# Designing a minibinder against an archaeal peroxiredoxin

A phenylalanine projects from a helix of this archaeal peroxiredoxin, an enzyme that reduces peroxides, and the starting minibinder surrounds it with side chains. Charged residues border this patch, and a neighboring loop offers another aromatic ring.

Target sequence: MLNVGDKAPDFTLMAYDRSMVTLSEHTGNRIILAFYPAAFTGVCTTEICTFSDSLTKLSESDTIIFGISADNVFANKIFAEQNNIKFPLLCDVERTAIKAYGVDIENFGAPGYVASQRSIFVIEEDGSIGYVWIAENPGIEPKYSEVFDYIKS

Starting binder sequence: SPILERMISPAGVRRLPPDLQLTLVRMWDQGNDADPIRYFKEEMLEDMEEMGYSAEARAQVRAIFDNFIAFAEANPEEHRRRHQ

That helical phenylalanine is target F74, which faces mainly the binder's helix 3, while helix 2 covers target F40 and the loops nearby. All structures and outcomes here are predicted computationally, not measured by experiment. Each mutant is compared with the parent sequence, the best design up to that point.

## Q30M

What does Q30M, in binder helix 2, do? The modelled interaction stays about the same. Glutamine rests against target F40, and methionine keeps that contact while also reaching target T41. Elsewhere, binder L16 leaves target F74. The position seems to accept either flexible side chain, and the parent sequence stays.

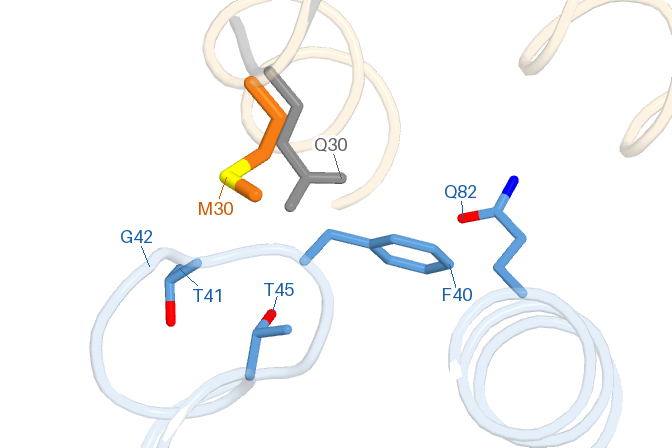
Q30M with target F40, T41, G42, T45 and Q82, showing the old side chain in gray, the new one in orange and target residues in blue. The close-ups each come from a single predicted structure, whose polar contacts are dashed; the text goes by what most predictions agree on, which may be fewer bonds.

## E43D and D47E

What if two acids in helix 3 trade lengths, through E43D and D47E? The calculation strongly disfavors the pair. The shorter D43 keeps its salt bridge to target K77 but loses touch with I78. Binder D47 bridges target R18 and K77, whereas E47 keeps R18 and its F74 contact but drops K77. The binder also moves. Reach probably matters as well as charge, though neither change is isolated here.

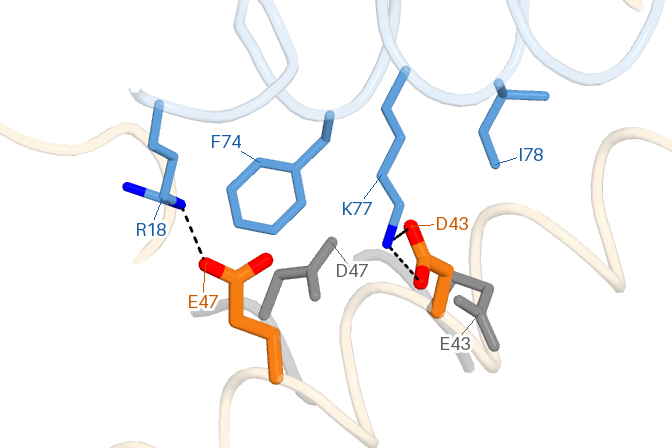
E43D and D47E with target R18, F74, K77 and I78.

## L22E

How does L22E fare in helix 2? It is predicted to be very harmful. Leucine lies against target A110 and Y113, and with glutamate the calculation cannot place the binder reliably. A plausible reason is the cost of pressing a charge against a largely nonpolar surface.

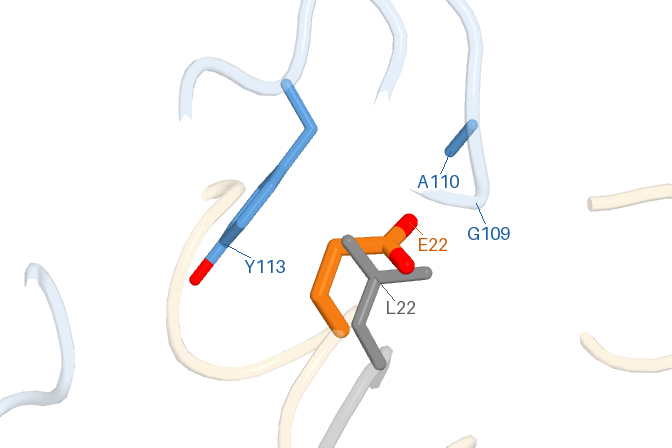
L22E with target G109, A110 and Y113.

## E50R

What follows from E50R, a charge reversal in helix 3? The modelled interaction gets much weaker. Binder E50 forms a salt bridge with target R18, while R50 sets one positive charge beside another. The binder repositions, losing the G12 backbone hydrogen bond to target E94, and I3 meets target F74 as L16 leaves it. The contacts cannot tell us whether the charge pairing or the rearrangement carries the cost.

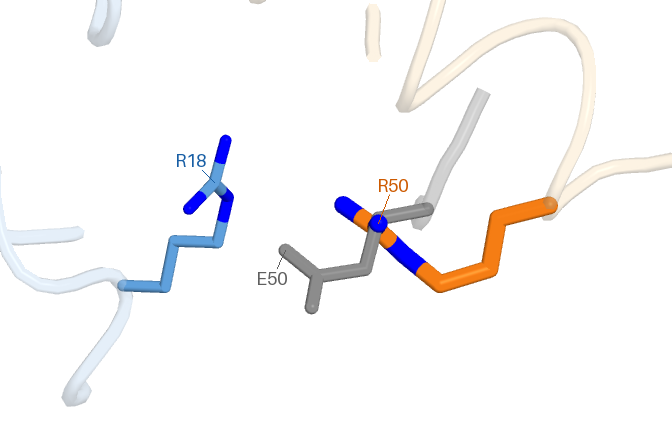
E50R with target R18.

## I8T

And I8T, which makes a helix 1 residue smaller and more polar? It is computed to be favorable and becomes part of the parent sequence. Neither side chain touches the target consistently. Nearby, binder R6 gains a salt bridge to target E94, while the G12 hydrogen bond and the L16 contact with F74 disappear. The benefit is presumably indirect, perhaps through how helix 1 settles.

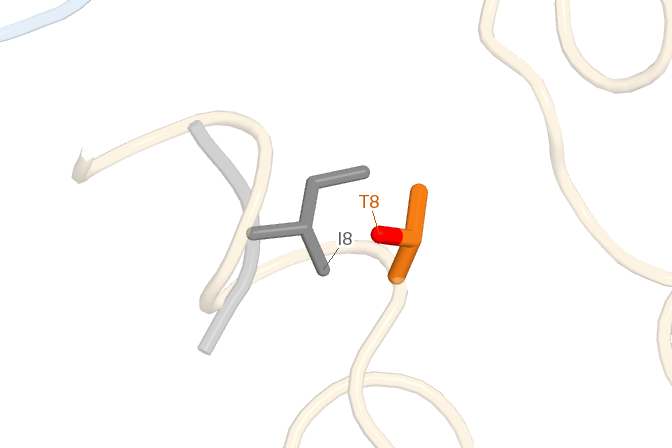
I8T, with the old binder overlaid on the new pose and no target residue near enough to draw.

## F40L and E50S

What happens when helix 3 takes F40L and E50S together? The mutant is computed to be highly unfavorable. In the parent, the binder's own F40 nestles against target F74, A75 and I78, and E50 pairs with target R18. The mutant has no dependable docked arrangement. Leucine may fill the ring's space poorly, but serine also removes a charge, so the blame cannot be assigned.

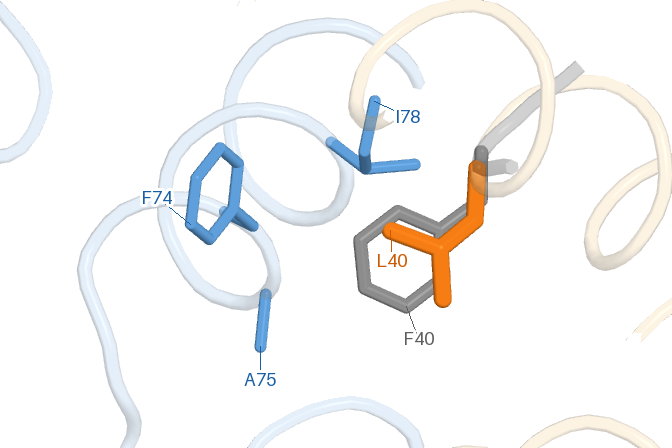
Binder F40L with target F74, A75 and I78.

## D47N and M48F

How do the helix 3 neighbors D47N and M48F perform? The modelled interaction weakens sharply. Neutral N47 still touches target F74 but loses the salt bridges to R18 and K77. Binder M48 also touches F74, whereas the bulkier F48 finds no lasting partner. The binder shifts, and its I3 leaves the target strand at T12, L13 and M14. Lost charge and poor fit could both contribute.

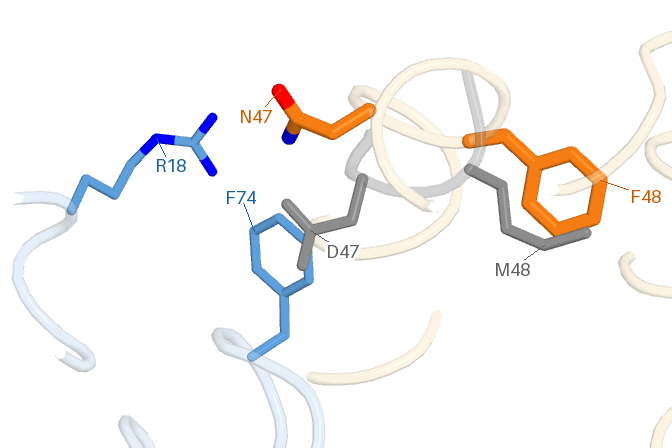
D47N and M48F with target R18 and F74, the old binder overlaid on the new pose.

## D47S

What about D47S alone? The prediction is that it does great harm. Serine keeps the contact with target F74 and hydrogen-bonds to R18, but both salt bridges are gone, and binder I3 again leaves the strand. A neutral hydroxyl appears to be a poor substitute for a carboxylate among these basic residues.

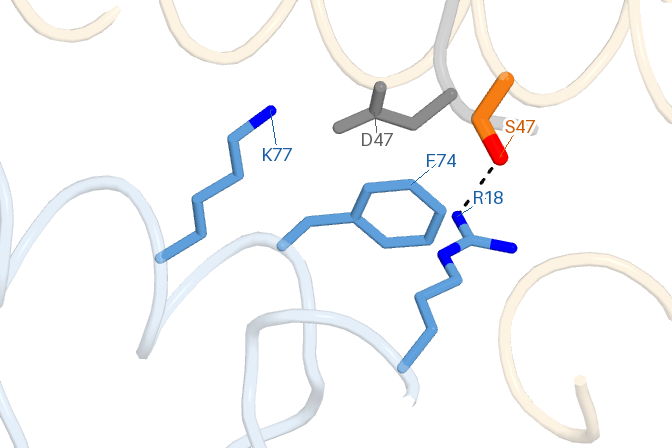
D47S with target R18, F74 and K77.

## Y53S

What is the effect of Y53S, in the loop after helix 3? It is heavily disfavored by the calculation. Tyrosine leans on target F74, and the much smaller serine makes no persistent contact. The binder moves and I3 loses the strand, although R26 reaches target F108. The tyrosine ring probably helps enclose F74.

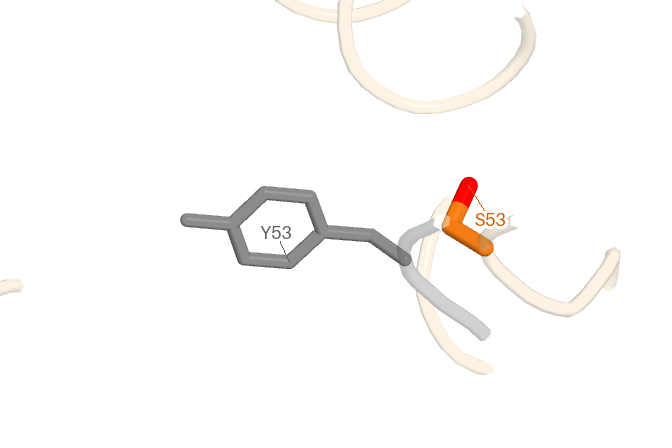
Y53S, with the old binder overlaid on the new pose and no target residue near enough to draw.

## R15K and L22I

How does helix 2 respond to R15K and L22I? Together they are predicted to be harmful. Binder R15 touches target V93 despite lying near the positive R95, while K15 has no regular partner. I22 meets target A110 and Y113, as leucine does, and binder M7 loses target M14. The missing V93 contact or isoleucine's different branching could be responsible.

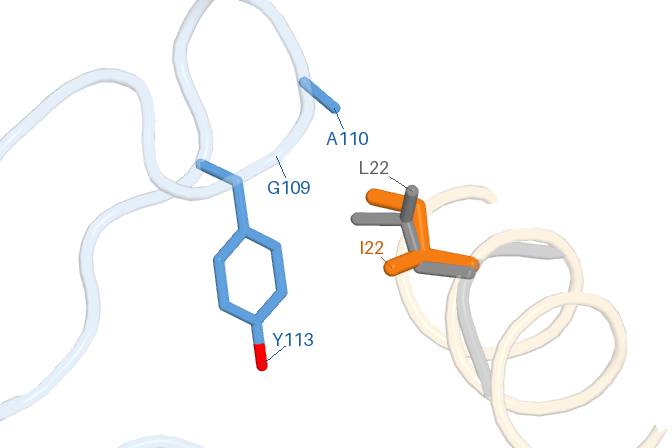
L22I with target G109, A110 and Y113.

## R26M and M51W

What comes of R26M in helix 2 with M51W in helix 3? The calculation finds them very unfavorable. M26 keeps arginine's contacts with target A38 and T41 but trades F40 for F108. W51 adds target M14 and V73 to methionine's R18 and F74, while binder I3 loses T12 and L13. Tryptophan may crowd the strand, or position 26 may need its charge. Touching more residues does not ensure a better prediction.

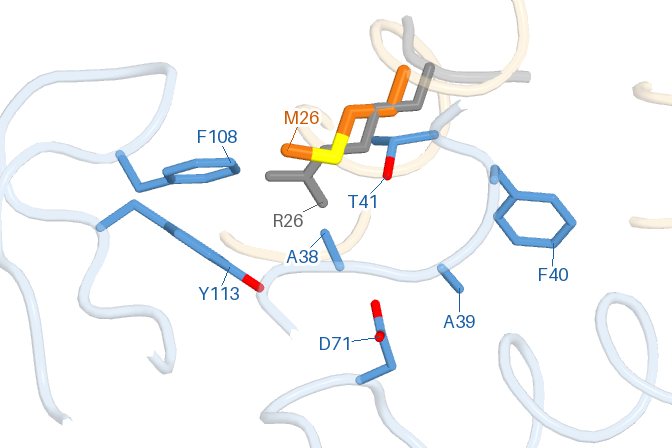
R26M with target A38, A39, F40, T41, D71, F108 and Y113.

## R6Y and M51E

And R6Y in helix 1 with M51E in helix 3? The modelled interaction becomes far weaker, and no trustworthy placement emerges. Tyrosine cannot reproduce R6's salt bridge to target E94. Glutamate might seem to suit target R18, but it also puts a charge where methionine covers F74. Either change could account for the result.

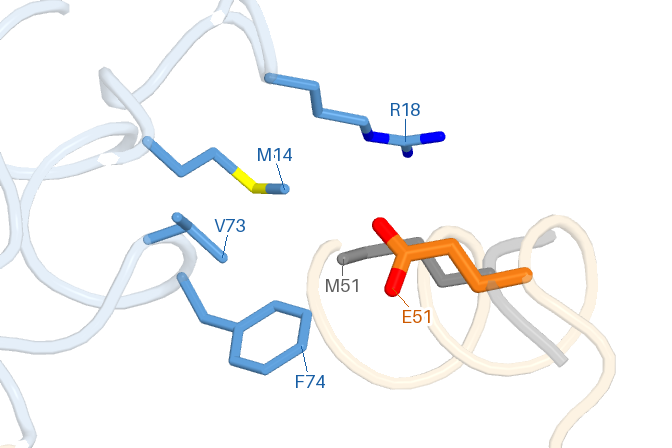
M51E with target M14, R18, V73 and F74, the mutant overlaid on the earlier design's pose.

## L22F

What does L22F bring to helix 2? It is disfavored by the calculation. The ring keeps target A110 and Y113 and extends to F108 and G109, and binder R26 gains a salt bridge to target D71. However, I3 loses the strand. The extra bulk may disturb the wider fit, suggesting that shape matters here as well as hydrophobicity.

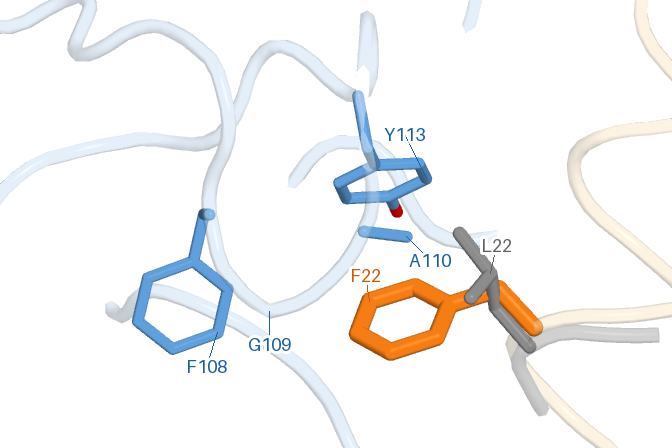
L22F with target F108, G109, A110 and Y113.

## Q21R and E50R

What if Q21R in helix 2 accompanies E50R in helix 3? The pair is predicted to be helpful, and both changes enter the parent sequence. Position 21 stays clear of the target, and R50 again replaces the salt bridge to target R18 with neighboring positive charges. Elsewhere, binder R26 pairs with target D71, and Q30 hydrogen-bonds to the T41 backbone.

The local contacts do not explain the gain. E50R alone fared much worse, but that parent lacked I8T, so Q21R cannot simply take the credit. The effect at position 50 seems to depend on context.

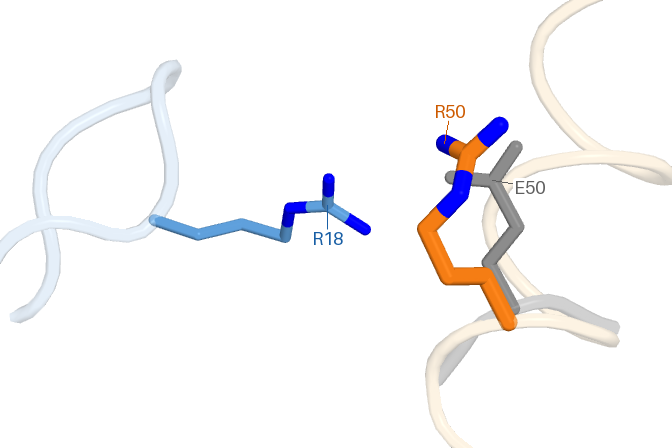
E50R with target R18.

## D47E

How does D47E behave by itself in this parent? The computed effect is strongly unfavorable. Aspartate here bridges target K77, whereas the longer glutamate pairs with R18 instead. Both touch F74. Binder D19 gains a salt bridge to target R95, but I3 leaves the strand. Every replacement of D47 loses K77, which suggests that this particular pairing matters.

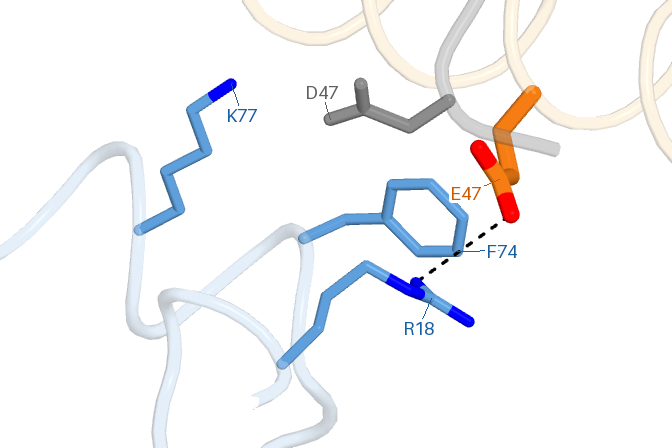
D47E with target R18, F74 and K77.

## R26K

What does R26K do in helix 2? It is predicted to be harmless, with no clear gain, so the parent sequence stays. Lysine keeps the contacts with target A38, F40 and T41 but lacks arginine's salt bridge to D71. That bridge appears dispensable when a long, basic side chain still covers the loop.

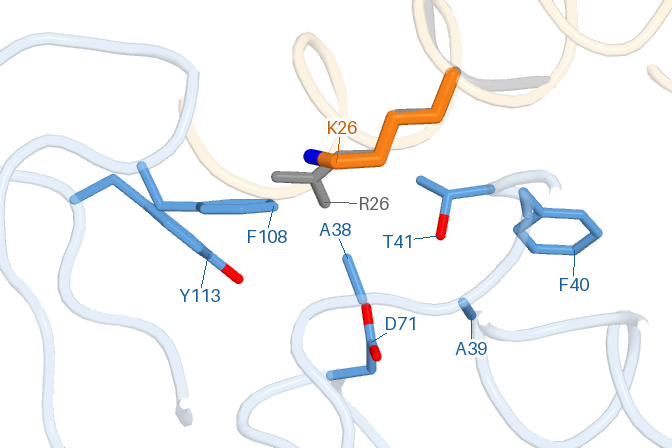
R26K with target A38, A39, F40, T41, D71, F108 and Y113.

## What this target wants from a binder

The best design carries I8T, Q21R and E50R. The calculation greatly favors it over the start and models its interface with confidence.

Final binder sequence: SPILERMTSPAGVRRLPPDLRLTLVRMWDQGNDADPIRYFKEEMLEDMERMGYSAEARAQVRAIFDNFIAFAEANPEEHRRRHQ

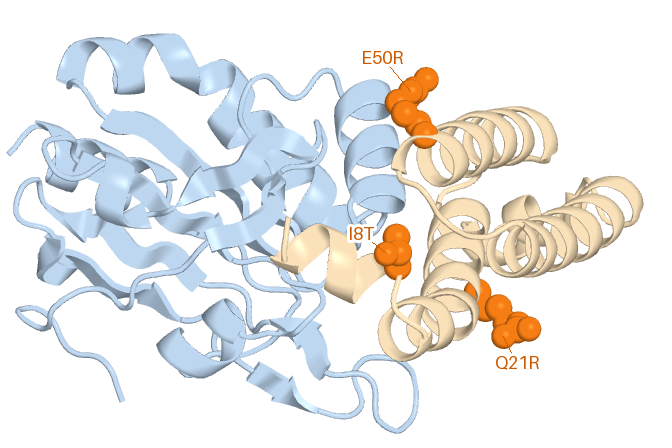
The whole final complex, with the target in pale blue, the binder in pale orange and side chains that differ from the start as orange spheres.

The predictions favor enclosing target F74 with nonpolar and aromatic side chains, supplied by binder F40, M44, M48, M51 and Y53. Beside them, they favor aspartate at 47, paired with target K77, which binder E43 also bridges.

On helix 2, they favor leucine at 22 against target A110 and Y113. Binder T23, M27 and position 30, which accepts glutamine or methionine, cover target F40 along with an arginine or lysine at 26. On helix 1, binder R6 pairs with target E94 and I3 lies along the T12 to M14 strand, a contact that many disfavored mutants lose.

The predictions argue against charge or extra bulk at 22, a neutral or longer residue at 47, and shrinking Y53 to serine. They can also reward changes at positions with no obvious stabilizing contact, so each change is best judged in the full sequence that will carry it.